The binder covers a mixed surface on its target, a plant UmuC domain-containing protein: exposed strands offering backbone hydrogen bonds, greasy side chains lying between strands and helices, and a helix face dotted with leucines and a few charges. The binder is a 90-residue minibinder. Every structure here, and every gain, loss or tie, is a computed estimate rather than a measurement.

Target sequence: MPGFIACKLCPELIFVPTDFKKYNYYSDLTRKVFRNYDPNFMAASLDEAYLDITEVCRERGITSAEIAEELRSRVYEETGLTCSAGVAANRLLAKVLLDVS

Starting binder: PLFIYIRLGDDADDNNNQVYGESFNKPVELLDGSFRLMTIDPSDLRITEDDDDGSLRALFRRDGRWYLLTAREVDGRVSASVREIDESQQ

Predicted starting complex, target first:
Amino acid sequence: MPGFIACKLCPELIFVPTDFKKYNYYSDLTRKVFRNYDPNFMAASLDEAYLDITEVCRERGITSAEIAEELRSRVYEETGLTCSAGVAANRLLAKVLLDVS
Amino acid sequence: PLFIYIRLGDDADDNNNQVYGESFNKPVELLDGSFRLMTIDPSDLRITEDDDDGSLRALFRRDGRWYLLTAREVDGRVSASVREIDESQQ
């Protein structure tokens, strides 16, 4: 019998692409950061989220632009990834800001 | 209320992912059907309709004219358009 018998010992082996593992890892790290700004943030996918920053802006007495820049900096500190942020009074509008070139 | 939409880059070296400013550029359809590129400041928008189906209508005024922004999200994709409207349509 050639060495092909060893493959029968792992019939359910499922290969997960490295980028999916990378996304899950970074997603977990960034969600820890998000909770400091909105403990009830809305995850839209592994790499997208909506945060309601109304209260943190009020509590800290700083602008939404300042919160957005702080949030991006902390995400970079934790993950080494950059991120984009759109800020608006409405969730869809915040997303429009990023998707309009 | 104030919201942030945030999107991660694909890797650590993606320096093209920046904070997008508080304004954006959009082709705007004028009443005569022609188009003009306008810079729109989201803080000037007055949201008039925000449906639970992922759609939005908002108005803004510039140089004595009224404009309507409509946006819709379907399957994670956003589409938005801006057109001039008659003052009677506001």

At the outset, the binder's first strand runs between target stretches Asp47 to Ile53 and Thr82 to Ala88, hydrogen bonding to both. Its later strands meet the target helix spanning Arg91 to Asp99. Each step makes substitutions in the running best, initially this starting binder.

## Step 1: L8H + K26T

Binder Leu8, on the first strand, packs against target Thr30 and Asp47, while binder Lys26 only grazes target Val100. What happens to predicted binding with L8H + K26T?

Result: It increases, and both substitutions carry forward.

His8 keeps those contacts, reaches target Leu81, and hydrogen bonds to Thr30 and the Thr82 backbone. Thr26 remains peripheral. Histidine may suit this partly polar site, but the paired change cannot assign the credit.

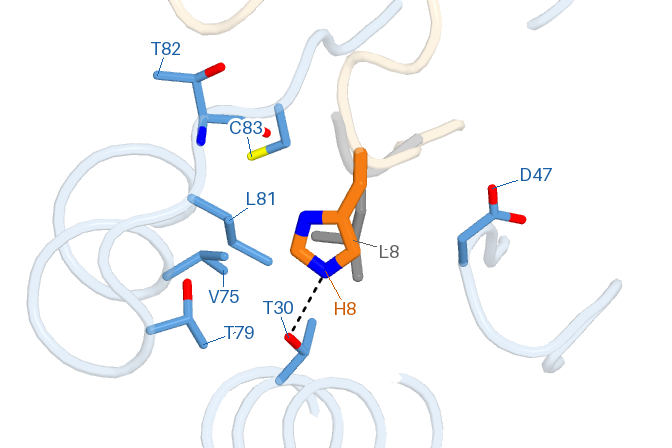
L8H near target Thr30, Asp47 and Thr82, with the old side chain gray, the new one orange and target residues blue. Only one of the repeated predictions is pictured each time, with dashes for its possible hydrogen bonds; the discussion ignores those that don't recur across predictions.

## Step 2: S23Y

Binder Ser23 sits in a loop without lasting target contact. Which way does predicted affinity move with S23Y?

Result: Sharply downward, so Ser23 stays.

Tyr23 makes no lasting contact either, leaving the drop unexplained by the interface. A bulky ring might disturb the binder's own loop.

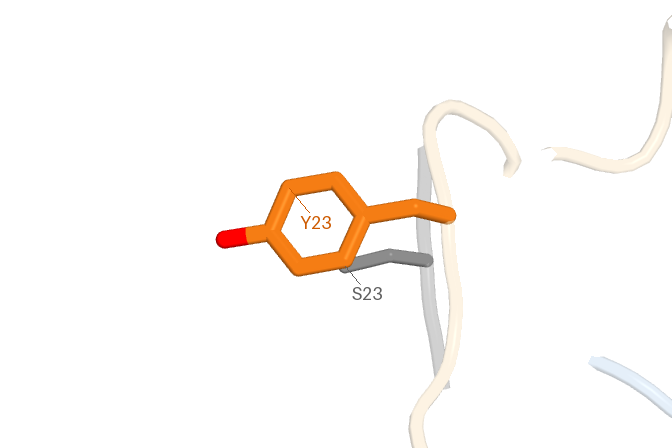
S23Y, with no target residue close enough to draw.

## Step 3: F3Y + Q18N + V78A

Binder Phe3 lies against target Asp52, Ala89, Asn90 and Arg91. Binder Gln18, in a loop, bonds backbone to backbone with target Ala85, and binder Val78 rests on helix residues Lys95 and Val96. Would F3Y + Q18N + V78A improve on the running best?

Result: Yes, an improvement is predicted, and all three are kept.

Tyr3 retains the ring's contacts, Asn18 adds a backbone hydrogen bond to target Ser84, and Ala78 adds packing and a backbone hydrogen bond with target Asp99. The smaller alanine may let its strand approach the helix, though no substitution is isolated.

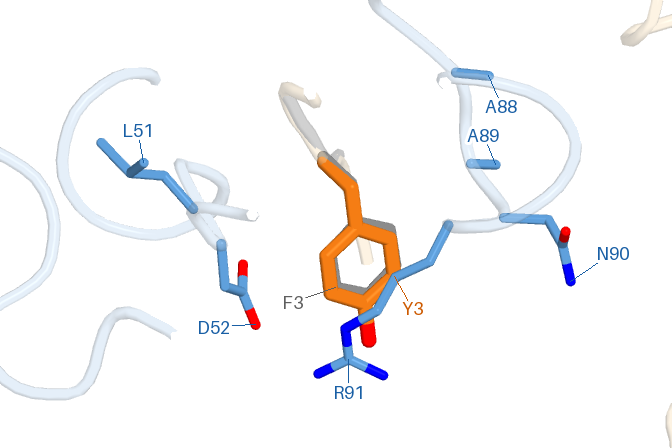
F3Y beside target Asp52, Ala89, Asn90 and Arg91.

## Step 4: Y3R + Y5Q + L56E

Binder Tyr3 covers target Asp52 and Ala89 to Arg91. Binder Tyr5 hydrogen bonds to target Glu48 and packs on Tyr50, Ala94, Lys95 and Leu98, while binder Leu56 touches target Leu93. Does Y3R + Y5Q + L56E make a stronger partner?

Result: No, a much weaker one is predicted, and it is discarded.

The variant has no reliable placement on the target, so its contacts cannot be read. Replacing three packing residues with polar or charged ones plausibly removes too much hydrophobic surface.

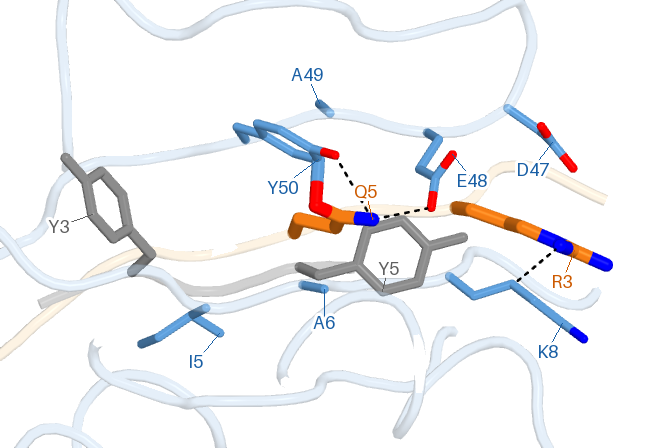
Y5Q and Y3R, with target residues including Asp47, Glu48, Ala49 and Tyr50.

## Step 5: P1I

Binder Pro1, at the chain's tip, brushes target Asp52, Thr54 and Ala89. How does modelled binding respond to P1I?

Result: It decreases, and Pro1 remains.

Ile1 only skims Thr54 and Ala89. Elsewhere, binder Arg77 gains a salt bridge to target Asp99 and binder Asn17 loses its packing on target Cys83. These shifts offer no clear explanation.

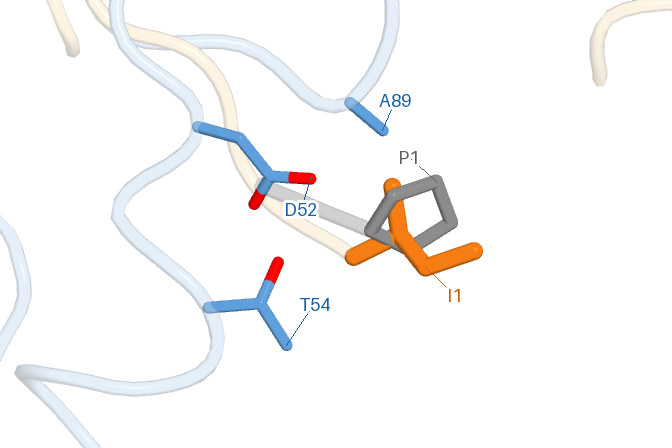
P1I near target Asp52, Thr54 and Ala89.

## Step 6: H8L

Binder His8 hydrogen bonds to target Thr30 and the Thr82 backbone, and touches Leu81. Where does H8L take predicted affinity?

Result: Essentially nowhere, so His8 stays.

Leu8 gives up those side-chain hydrogen bonds but packs on Thr30 and Asp47, keeping the backbone bond to Asp47. The histidine's polar contacts therefore seem dispensable, which cautions against crediting them for step 1.

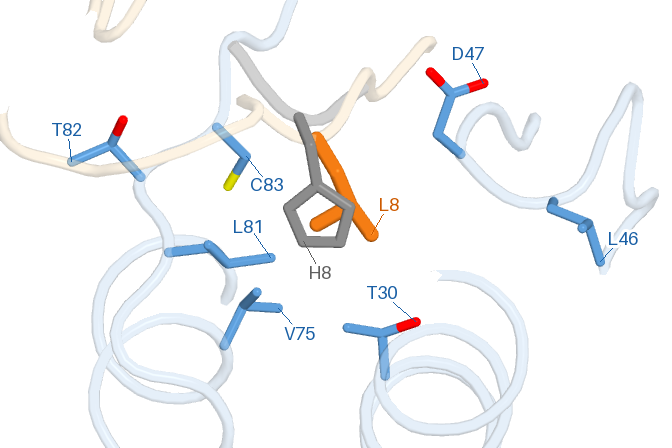
H8L among target Thr30, Asp47, Leu81 and Thr82.

## Step 7: L37R

Binder Leu37, on the fourth strand, has no persistent target contact. Would swapping in L37R be an upgrade?

Result: No, the prediction is a lateral move, and it is not adopted.

Arg37 finds no partner either. Binder His8 rearranges its hydrogen bonds at no apparent cost, and the new charge seems too remote to matter.

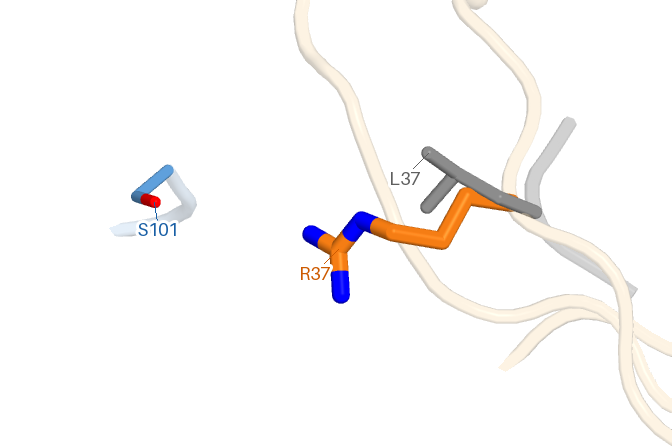
L37R with target Ser101.

## Step 8: N16D

The backbone of binder loop residue Asn16 hydrogen bonds to target Ser84. Does N16D give the target a stronger partner?

Result: No, an equivalent one by prediction, so Asn16 stays.

Asp16 has no stable contact. The lost bond also vanished in the previous two steps without penalty, so it probably contributes little.

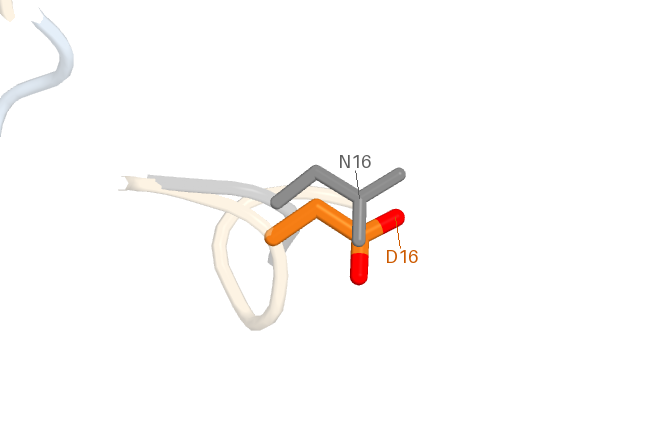
N16D, with no target residue near enough to show.

## Step 9: G21R

Binder Gly21, on the second strand, makes only glancing contact with target Val87 and Leu97. What does G21R do to computed binding?

Result: Binding increases, and Arg21 joins the running best.

Arg21 forms backbone hydrogen bonds with target Ala85 and Val87 and packs on Leu97, Leu98 and Ser101. No salt bridge appears. The likely benefits are a long side chain covering the leucines and a backbone more inclined than glycine's to form a strand.

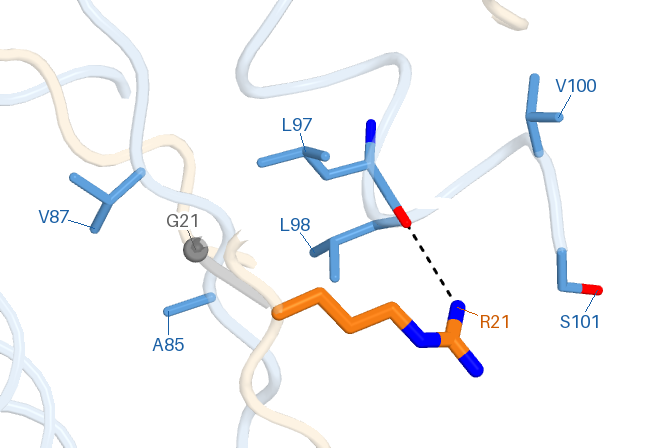
G21R beside target Ala85, Val87, Leu97, Leu98 and Ser101.

## Step 10: I4V + D10E

Binder Ile4 nestles among target Ile53, Ala68, Leu71 and Val87. Binder Asp10, in a loop, touches target Tyr23 and lies near the like-charged Asp47. In which direction does I4V + D10E shift predicted affinity?

Result: Steeply downward, and neither is kept.

Val4 holds its backbone bond to target Leu51 but, of that cluster, packs only on Ile53. Glu10 gains a hydrogen bond to Tyr23. An underfilled hydrophobic pocket is the likelier cause, although the pair changed together.

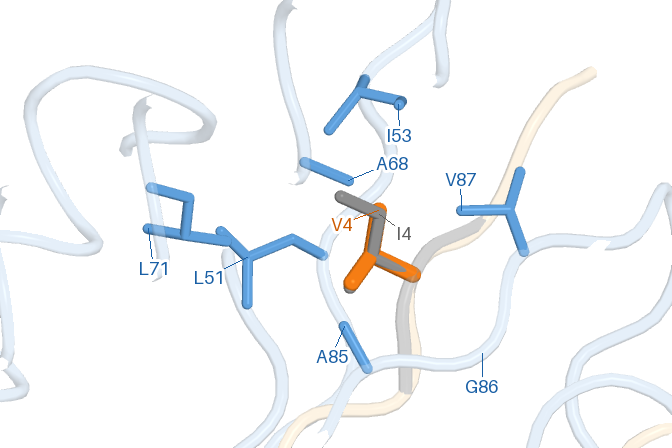
I4V among target Ile53, Ala68, Leu71 and Val87.

## Step 11: A12S

Binder Ala12, in the same loop as Asp10, skims target Gly80 and Leu81. Would A12S better the running best?

Result: No, the two are predicted to be about level, and Ala12 remains.

Ser12 makes no regular contact. This position apparently offers little to lose and no partner for a hydroxyl.

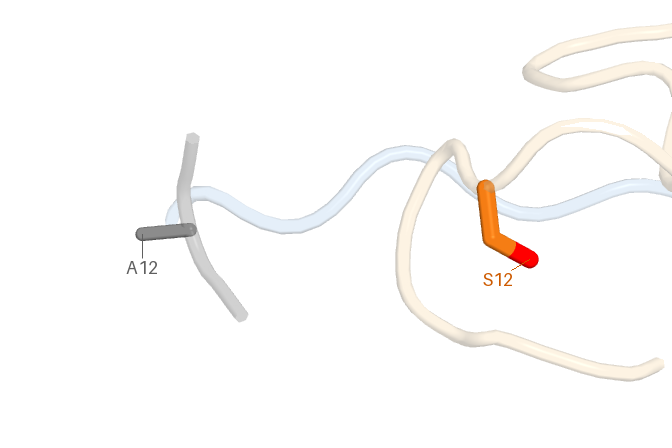
A12S, with the old binder laid onto the new pose and no target residue within drawing range.

## Step 12: H8F + L56E

Binder His8 now packs on target Thr30, Asp47, Leu81 and Cys83, and binder Leu56 on target Leu92 and Leu93. Is the H8F + L56E variant a stronger partner?

Result: No, it is modelled as weaker and set aside.

Phe8 reaches further, to target Phe34 and Val75, but binder Gly9 loses its backbone bond to target Thr82. Glu56 hydrogen bonds to target Asn90 and leaves Leu93. Crowding by the ring or a charge against the leucines could be responsible.

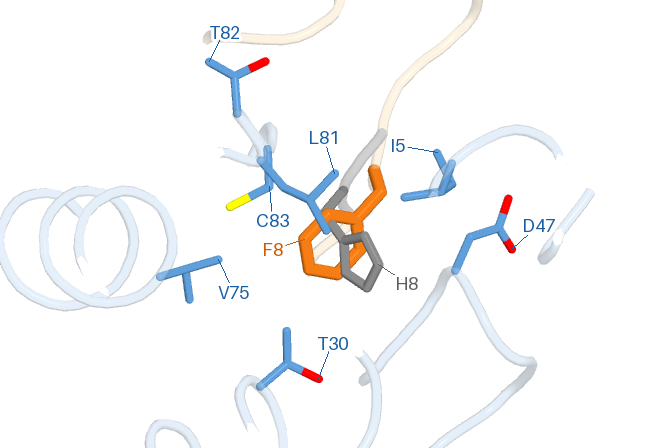
H8F near target Thr30, Asp47, Val75, Leu81 and Cys83.

## Step 13: Y5V + E73V

Binder Tyr5 lies between the target's strands and helix, hydrogen bonding to Glu48. Binder Glu73 forms a salt bridge with target Lys95. What becomes of predicted binding with Y5V + E73V?

Result: It holds about steady, and the running best is unchanged.

Val5 preserves the backbone bond to target Gly86 and the packing on Glu48, Tyr50, Ala94, Lys95 and Leu98. Val73 just brushes target Leu92. Both polar links disappear, suggesting that packing matters more here, unless the substitutions offset each other.

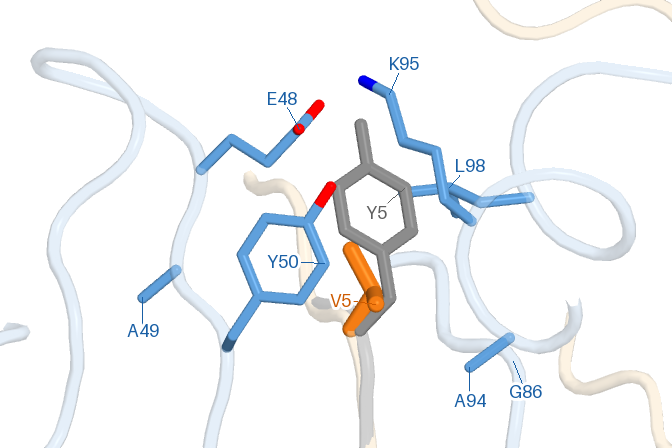
Y5V among target Glu48, Tyr50, Ala94, Lys95 and Leu98.

## Step 14: D10E

Binder Asp10 still rests on target Tyr23, close to Asp47. Which way does D10E alone move computed affinity?

Result: Neither way appreciably, so Asp10 stays.

Glu10 keeps the Tyr23 packing and avoids the close approach to Asp47, with no evident benefit. This points to I4V as the main problem in step 10.

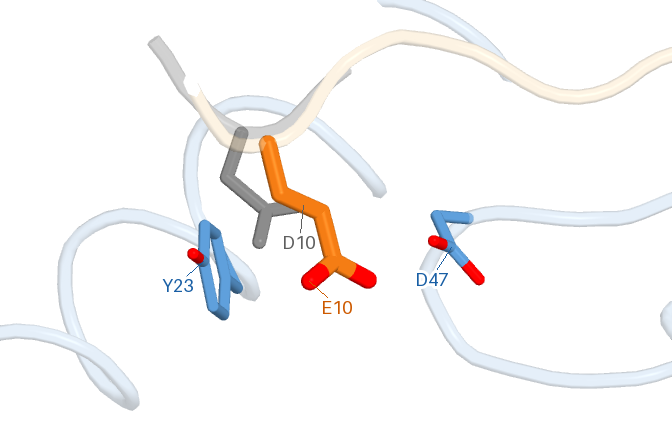
D10E with target Tyr23 and Asp47.

## Step 15: E22Q + A78S

Binder loop residue Glu22 lightly touches target Ala65, Val87 and Leu97. Binder Ala78 sits against target Lys95, Val96 and Asp99. Would E22Q + A78S be an improvement?

Result: No, a large setback is predicted, and both are dropped.

No trustworthy bound arrangement emerges. A hydroxyl may be unwelcome against Val96, where nonpolar valine and alanine both fit, but the charge lost at binder position 22 could also matter.

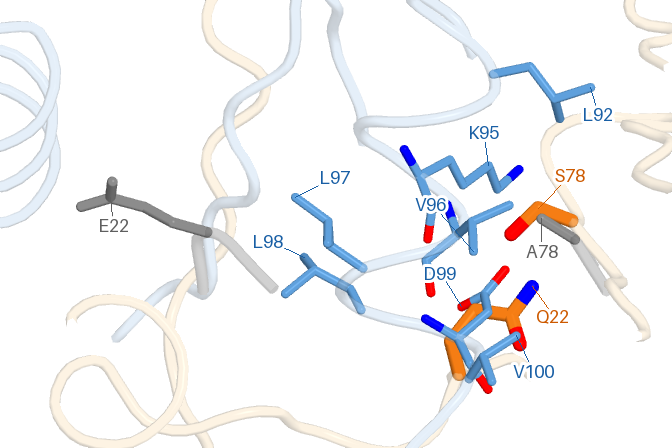
A78S and E22Q, with the variant laid onto the earlier design's pose near target Lys95, Val96, Leu97 and Asp99.

## Step 16: L56R

Binder Leu56, on the sixth strand, contacts target Leu92 and Leu93. Does L56R offer a stronger partner?

Result: No, a far weaker one is expected, and Leu56 is retained.

Arg56 touches Leu92 but loses Leu93. This single substitution suggests that the leucine patch needs a hydrophobic partner, consistent with the losses in both variants carrying Glu56.

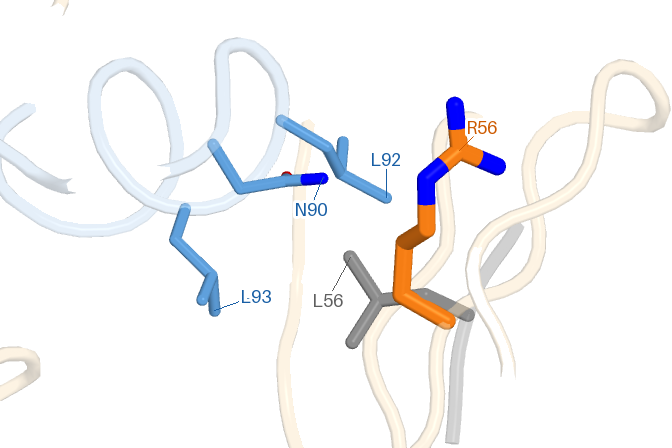
L56R beside target Asn90, Leu92 and Leu93.

## Step 17: D10E + N18A + L45Y

Binder Asp10 touches target Tyr23. Binder Asn18 hydrogen bonds to target Arg72 and, through its backbone, Ser84, while binder Leu45 packs on target Leu93. How does predicted binding change with D10E + N18A + L45Y?

Result: It falls sharply, and none carries forward.

Glu10 stays on Tyr23, Ala18 loses both hydrogen bonds, and Tyr45 leaves Leu93, only grazing target Ala89. Since D10E alone is neutral, suspicion falls on the other two, which cannot be separated.

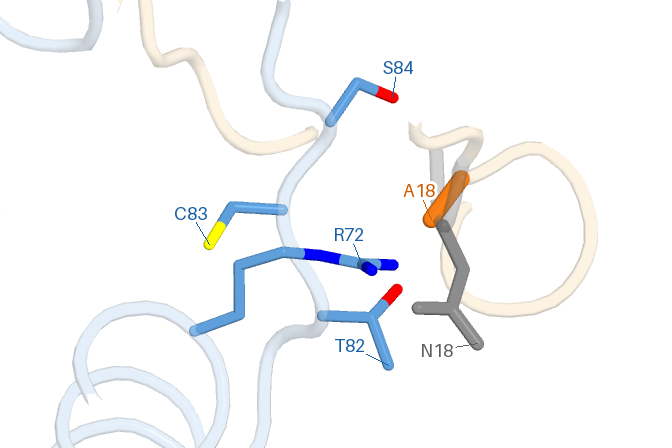
N18A near target Arg72, Thr82, Cys83 and Ser84.

## Step 18: L2E + R21G

Binder Leu2 packs on target Ile53, Ser64 and Val87. Binder Arg21 pairs with the target's strand and covers Leu97 and Leu98. Where does modelled affinity go with L2E + R21G?

Result: Downward, so the running best stands.

Glu2 gains a hydrogen bond to Ser64 but loses Val87, and Gly21 gives up the strand pairing and helix packing. Undoing step 9 probably explains at least part of the loss.

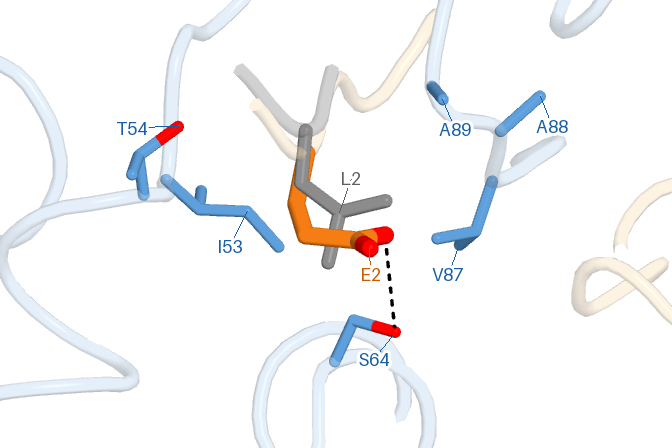
L2E near target Ile53, Thr54, Ser64 and Val87.

## What the predictions favor

The overall best is the design from step 9, carrying F3Y + L8H + Q18N + G21R + K26T + V78A. It is predicted to bind far better than the start, with a confidently modelled interface.

Final binder: PLYIYIRHGDDADDNNNNVYRESFNTPVELLDGSFRLMTIDPSDLRITEDDDDGSLRALFRRDGRWYLLTAREVDGRASASVREIDESQQ

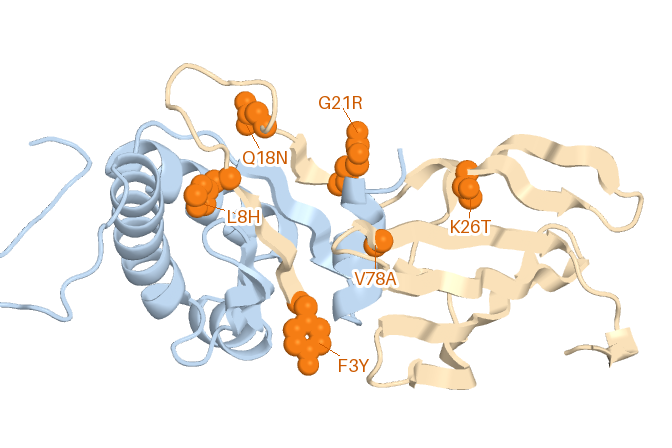
The final complex, with the target pale blue, the binder pale orange and side chains that differ from the start as orange spheres.

The predictions favor backbone pairing reinforced by hydrophobic packing. Binder positions 2 to 9 and 17 to 21 bond along the target's strands. Position 4 appears to need isoleucine's reach toward target Ala68, Leu71 and Val87, beside binder Ile6 against target Phe34. Position 21 does better with arginine than glycine, covering target Leu97 and Leu98. Leucine at 56, and probably at 45, suits the target's Leu92 and Leu93 patch.

The best design also has an aromatic ring at binder position 3, a hydrogen-bonding asparagine at 18 and a small nonpolar residue at 78, though none was tested alone. Position 8 accepts histidine or leucine, position 5 appears to accept tyrosine or valine, and the substitutions tried at 10, 12, 16 and 37 make little difference alone.

The changes to avoid, by these predictions, are shrinking Ile4, placing a charge at 56 and removing several packing side chains together. Residues with little target contact also deserve care, since P1I and S23Y both lower predicted binding.